# Recognition of a zeta toxin domain by a minibinder

The target was the zeta toxin domain-containing protein of Candidatus Colimorpha enterica.

Target sequence: MKRFTIIAGINGAGKTSLYHVLKNSEDLGERVNIDELAKKFGGNDDPYANIHAGRTAMEMISDFISMGVSFHIETTLPGAAIIRQINAAKQAGFTVALYFVGVDDIQVAIERVHRRMANGGHGIGDSFIIKRFSQLTRNLRAVLPLCDEAILFDNTVKFRQIAVLENKRLIDCDRDLPYWFINLLDELPD

Starting binder sequence: MLTFEEIEKEYQEAKKKIKKVAKKEGKKVTDADFEFFLANMEEHVGPDEGNMFEYFKFLFKALN

Folding the sequences together gives this model.
Amino acid sequence: MKRFTIIAGINGAGKTSLYHVLKNSEDLGERVNIDELAKKFGGNDDPYANIHAGRTAMEMISDFISMGVSFHIETTLPGAAIIRQINAAKQAGFTVALYFVGVDDIQVAIERVHRRMANGGHGIGDSFIIKRFSQLTRNLRAVLPLCDEAILFDNTVKFRQIAVLENKRLIDCDRDLPYWFINLLDELPD
Amino acid sequence: MLTFEEIEKEYQEAKKKIKKVAKKEGKKVTDADFEFFLANMEEHVGPDEGNMFEYFKFLFKALN
Repeated sequence: MKRFTIIAGINGAGKTSLYHVLKNSEDLGERVNIDELAKKFGGNDDPYANIHAGRTAMEMISDFISMGVSFHIETTLPGAAIIRQINAAKQAGFTVALYFVGVDDIQVAIERVHRRMANGGHGIGDSFIIKRFSQLTRNLRAVLPLCDEAILFDNTVKFRQIAVLENKRLIDCDRDLPYWFINLLDELPD
Repeated sequence: MLTFEEIEKEYQEAKKKIKKVAKKEGKKVTDADFEFFLANMEEHVGPDEGNMFEYFKFLFKALN
């Protein structure tokens, strides 16, 4: 079965932890990672490298969809492009799976990014993280109904699974729910 | 913040304008290029911020 797996969350939320858990327990298929591609073109600090990496990533996604090859991406759910990619994959007969990690406090995400930067990791400006956090509910609300499967995680304090959805239905959820998920539930279509 | 419908409308308008620029310059642009332009803008600027046509034009010129 051909699968398109989406590993989602804002910078600093814990997508790397989520990826490592999934890599050991799920068949993710081919990886499409812009940061890895950009390193091949001269690094993340070179805007030309980022442009080429992004174009290469789009070509890879298009090719995997047309060939029926399972693949996964990591994303912050920034807007319409991911929705267009999901719809293209579904039209090609892919199962679409979402693995999302959220946080209730934007300062937690910002501090984790700062710590990563201090240790030589990839850096993102505070205003960019704040912007993604402000758009999160709208974008997740639009993406979630398009996915065949979804597992939601919270990493406000420590990384934990909080909900499972299948075909838009909440199958299971934790008793102790983060505010961002409670807010999300109020607006989900039944 | 723009709705996804408003973003789609702006995207189609910007796409049309870039096709005109490409034709005037004797260059090619594909549907896959436009998917890249949208994704790149969203990742680095945001679809609600800035001028989509001007950003797409910047990317188009950088690739050609």

All structures and binding effects described here were computed, and only experiments could confirm them.

## Helix 1 and its neighbors

With the binder mutations F to M at position 4 and E to Q at position 43, predicted affinity fell. M4 kept most of the phenylalanine's packing around target I83 but lost R138, while Q43 lost a backbone hydrogen bond to target R132. Either could have mattered. The starting design remained the parent, the best so far and the basis for further mutations.

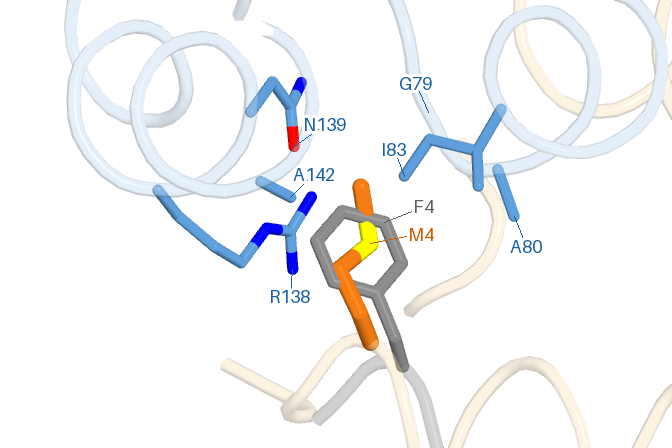
F to M at position 4 beside target I83, R138 and A142, with the old side chain gray, the new one orange and target residues blue. Dashes in these pictures mark polar contacts in a single prediction; the description keeps to bonds found in a majority of the models.

The next candidate combined E to Y at position 8, V to R at 45 and L to D at 63, and its binding forecast was strongly unfavorable. It could not be placed reliably on the target. Plausibly, tyrosine forfeited the salt bridge to target R84, and charged aspartate ill suited leucine's place against target I51 and R55.

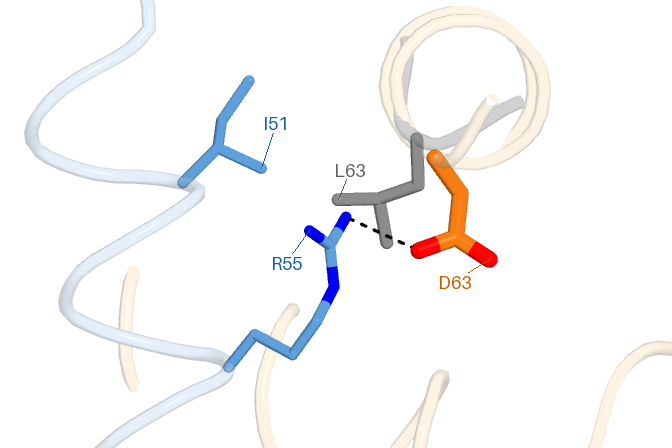
L to D at position 63, with target I51 and R55.

A binder bearing F to L at position 4, I to Y at 7 and E to D at 35 was predicted to engage less tightly than the parent. Y7 settled against target A80, but L4 only grazed its site, and the shorter D35 lost the salt bridge to target R84.

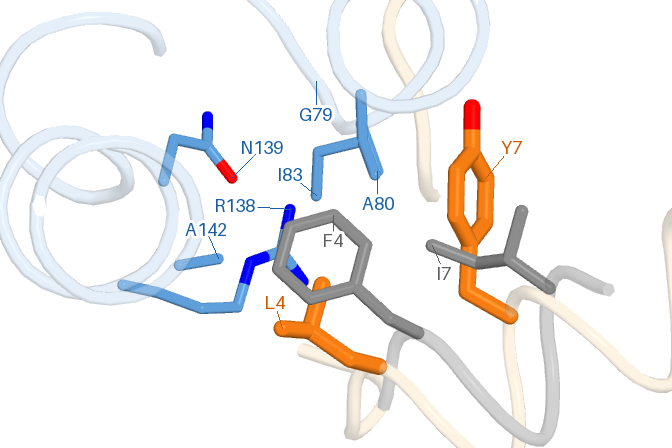
F to L at position 4 and I to Y at 7, with target A80, I83 and R138.

## The edges of the interface

In the candidate with H to K at position 44, D to E at 48 and A to R at 62, the modelled hold was stronger. The longer E48 reached target R138 to form a salt bridge, R62 packed against target I51, and K44 found no lasting partner. Their separate contributions were unresolved, and all passed into the new parent.

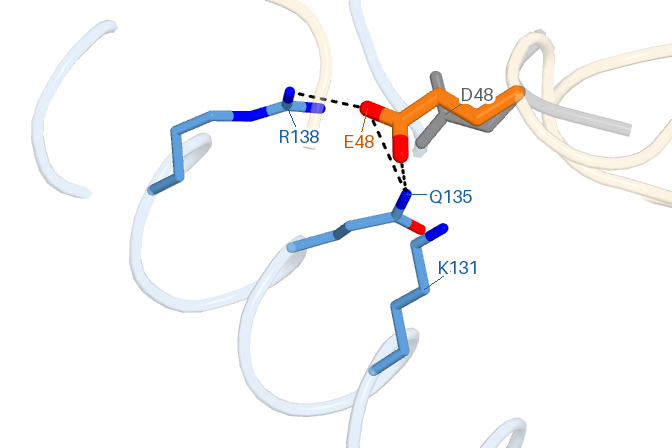
D to E at position 48, with target K131, Q135 and R138.

After R to L at position 62, expected affinity stayed about level. Leucine packed against target Y48 as well as I51, suggesting that arginine's charge was dispensable here. The parent kept R62.

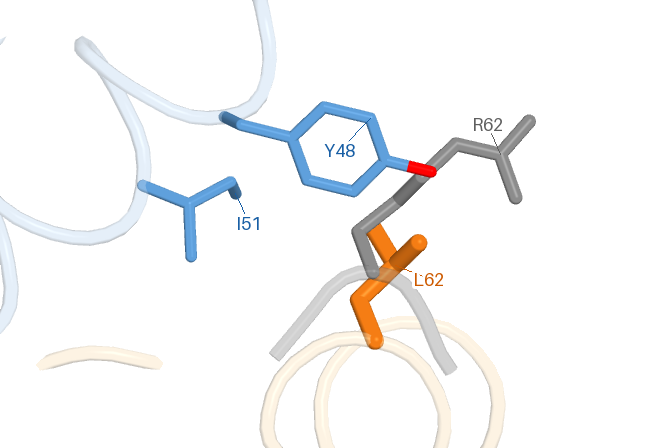
R to L at position 62, with target Y48 and I51.

F to M at position 37 and K to L at 57 were evaluated together, and the prediction was favorable. Neither position touched the target consistently before or after, so contacts did not explain the gain. This candidate became the parent.

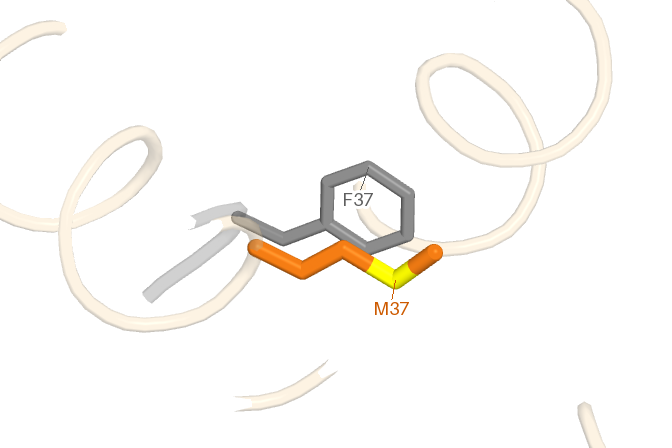
F to M at position 37, with no target residue near enough to draw.

The binder carrying E to Q at position 35 and E to D at 49 was computed to bind less tightly than the parent. Q35 hydrogen-bonded to the backbone of target A81 but gave up the salt bridge to R84, and D49 lost its own to target K131. Both the charge and the reach of glutamate seemed useful.

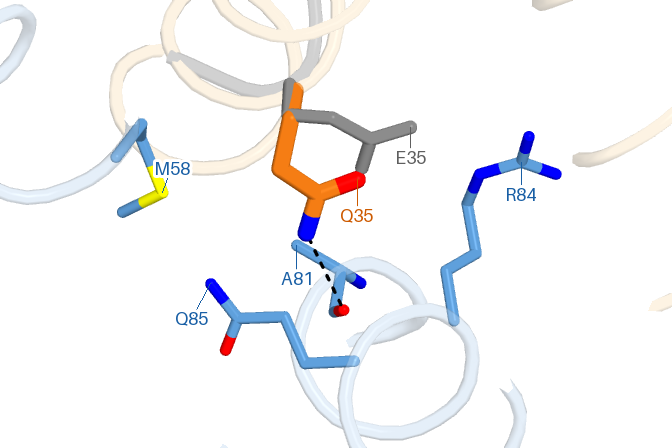
E to Q at position 35, with target M58, A81, R84 and Q85.

With Y to F at position 11, N to D at 40 and K to N at 44, the predicted hold was essentially unchanged, and the parent stood. F11 lay against target R84 as tyrosine had, suggesting that the hydroxyl added little. Positions 40 and 44 had made little or no contact.

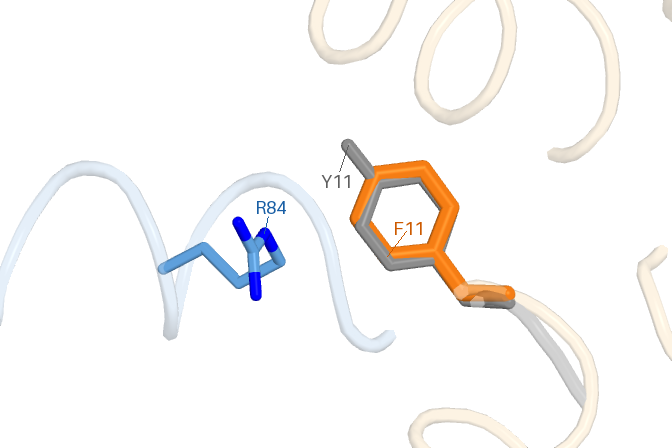
Y to F at position 11, with target R84.

## The central packing surfaces

When F to L at position 4 was made alone, computed affinity decreased. Leucine still met target G79, I83 and R138 but no longer packed against A80, N139 or A142. The broad aromatic ring apparently covered this site better than leucine could, and F4 stayed.

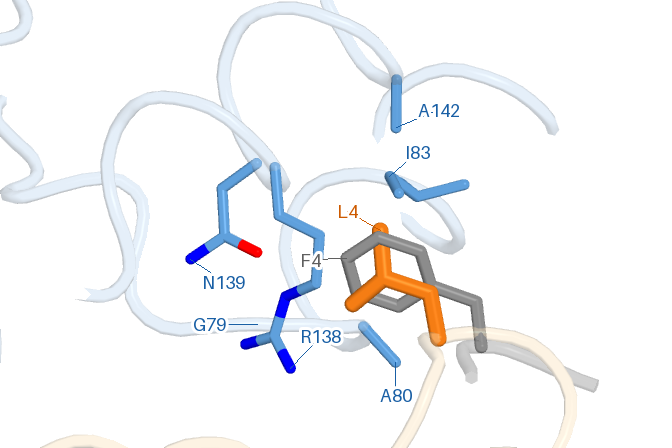
F to L at position 4, with target G79, A80, I83, R138, N139 and A142.

For D to L at position 33, the binding prediction was strongly unfavorable, and no dependable bound arrangement emerged. Aspartate had formed a salt bridge with target R55, which leucine could not replace. That pairing evidently outweighed any repulsion from nearby target E59.

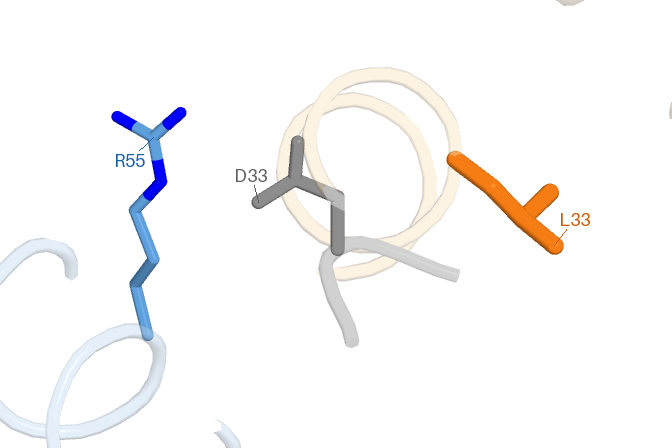
D to L at position 33 beside target R55, with the candidate overlaid on the parent's pose.

The binder bearing L to F at position 38 was expected to engage far less tightly than the parent. The ring kept contact with target A80 and A81 and added R84, but binder A32 and E35 lost their packing on target E59 and M58, respectively. The extra bulk may have pushed helix 2 out of position.

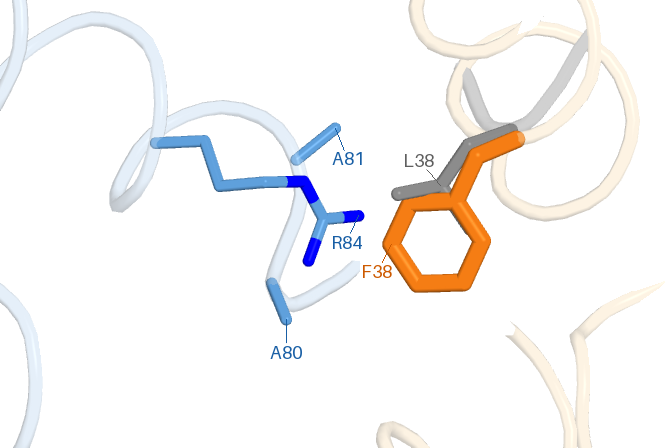
L to F at position 38, with target A80, A81 and R84.

In the candidate with A to V at position 32, the modelled hold was stronger. Valine extended alanine's packing on target M58 and E59 to R55, probably filling spare room, and binder D33 no longer sat close to the like-charged E59. This became the parent.

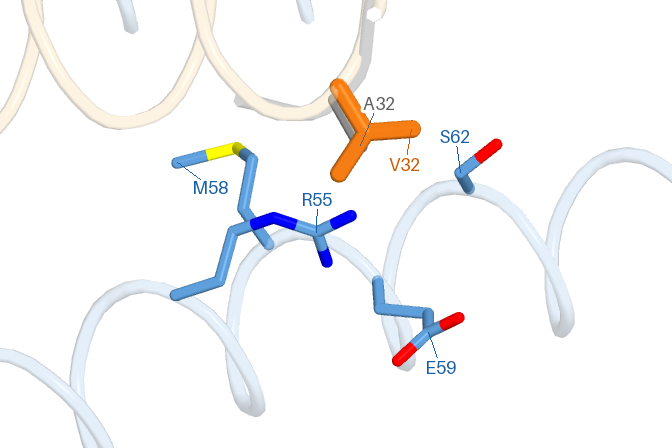
A to V at position 32, with target R55, M58, E59 and S62.

Following V to A at position 32 and R to A at 62, predicted affinity dropped. A32 only brushed target R55 and M58, while A62 kept target I51 but lost Y48. Given the preceding candidate, removing valine probably contributed, and the parent was retained.

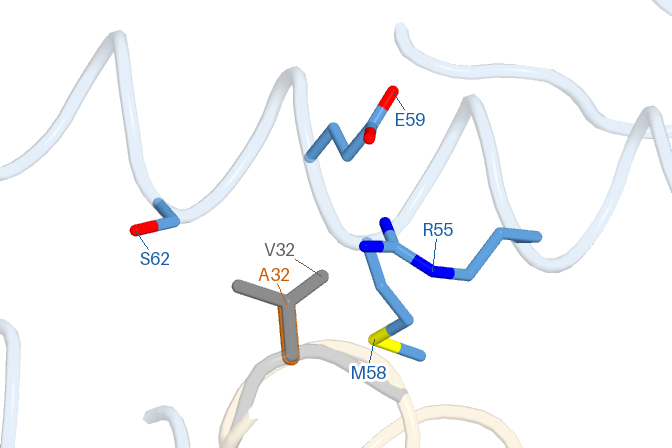
V to A at position 32, with target R55, M58, E59 and S62.

## The chain ends and the polar contacts

L to K at position 2, G to V at 50, K to R at 61 and R to A at 62 together drew a favorable prediction. K2 preserved a backbone hydrogen bond to target R138, V50 and R61 had no regular contacts, and A62 again lost target Y48. Elsewhere, binder K44 gained a hydrogen bond to target N50 and binder F58 packed on I51, although binder E48 lost its salt bridge to R138. No single mutation could be credited, and all entered the new parent.

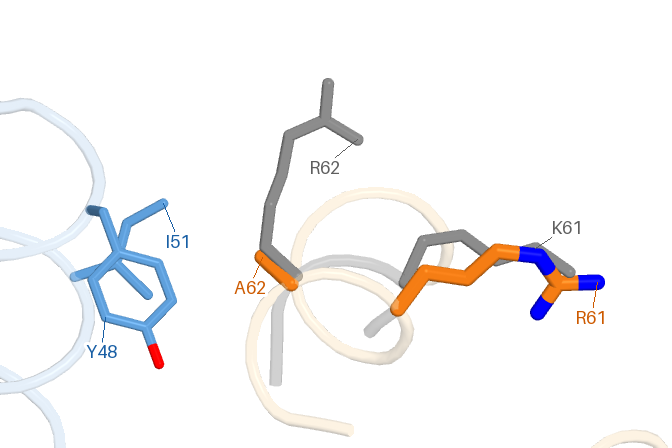
R to A at position 62 and K to R at 61, with target Y48 and I51.

With E to P at position 8, the binder was computed to engage less tightly than the parent. The salt bridge to target R84 vanished, and proline may also have disturbed helix 1. A new bridge from binder E48 to target K131 did not compensate.

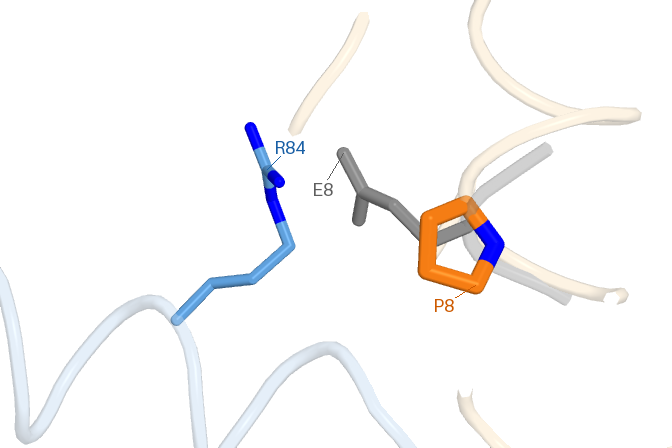
E to P at position 8, with target R84.

## The binding face of helix 2

In the candidate with E to Q at position 8 and F to W at 36, the predicted hold was much weaker. Q8 made only a hydrogen bond to target R84 in place of the salt bridge. W36 met the same target residues as phenylalanine, but binder F58 and L59 came away from I51, and binder K44 from N50. The larger ring may have crowded the interface, though its effect was not isolated.

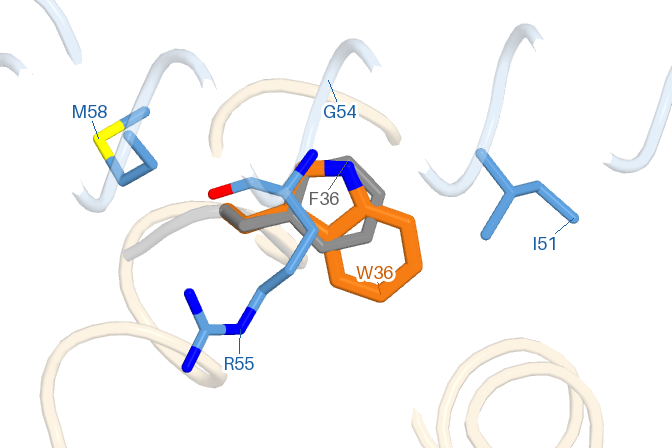
F to W at position 36, with target I51, G54, R55 and M58.

Given E to D at position 42, expected affinity stayed about the same. Aspartate lost packing on target A80 but kept the hydrogen bonds to the backbone of A80 and A81, so either carboxylate seemed to serve. The parent kept E42.

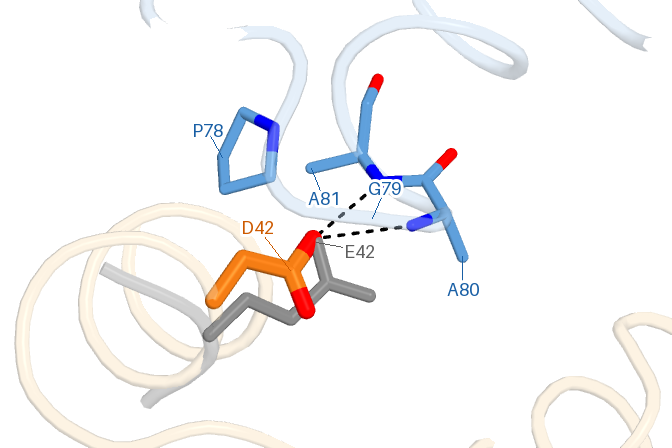
E to D at position 42, with target P78, G79, A80 and A81.

V to P at position 32, E to D at 35 and F to R at 36 were assessed together, and the forecast was strongly unfavorable. No reliable complex was obtained. Proline could have distorted helix 2, aspartate might have fallen short of target R84, and arginine would have brought positive charge to the greasy patch beside target R55.

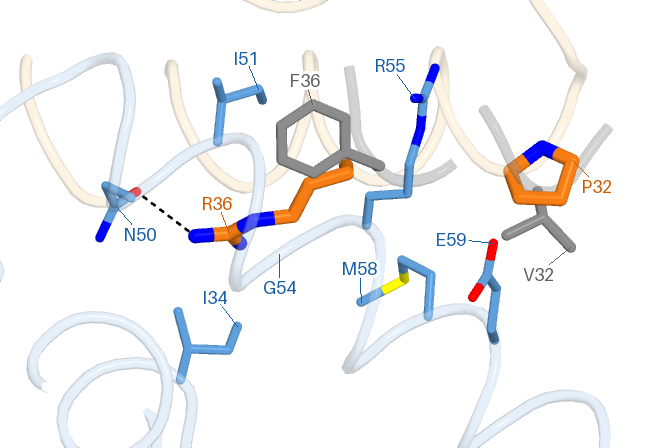
F to R at position 36 and V to P at 32, with target I51, R55, M58 and E59.

## What the target asked of a binder

The best design was the parent that had acquired K2, V50, R61 and A62, and its predicted binding far exceeded that of the start.

Final binder sequence: MKTFEEIEKEYQEAKKKIKKVAKKEGKKVTDVDFEFMLANMEEKVGPEEVNMFEYFLFLFRALN

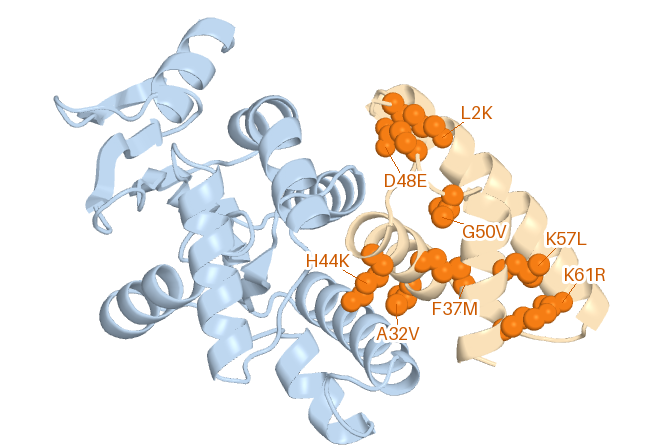
The final complex, with the target pale blue, the binder pale orange and side chains differing from the start as orange spheres.

The predictions favored nonpolar side chains matched in size to their sites. Binder F4 covered the surface around target I83 and A142, while L38 fitted against target A80 and A81. Binder V32 and F36 packed along target R55 and M58, and F36 joined F58, L59 and L63 around target I51.

They also favored acidic partners for the target's basic residues: binder D33 for R55, and E8 and E35 for R84. Position 42 accepted either acid against the target backbone at A80 and A81, and position 62 was permissive.

The changes to avoid, by these predictions, were leucine at 4 or 33, an aromatic ring at 38, alanine at 32 and proline at 8. Methionine at 4, tryptophan or arginine at 36, aspartate at 63, and a shorter or neutral residue at 35 were also suspect, though each was tested only alongside other mutations.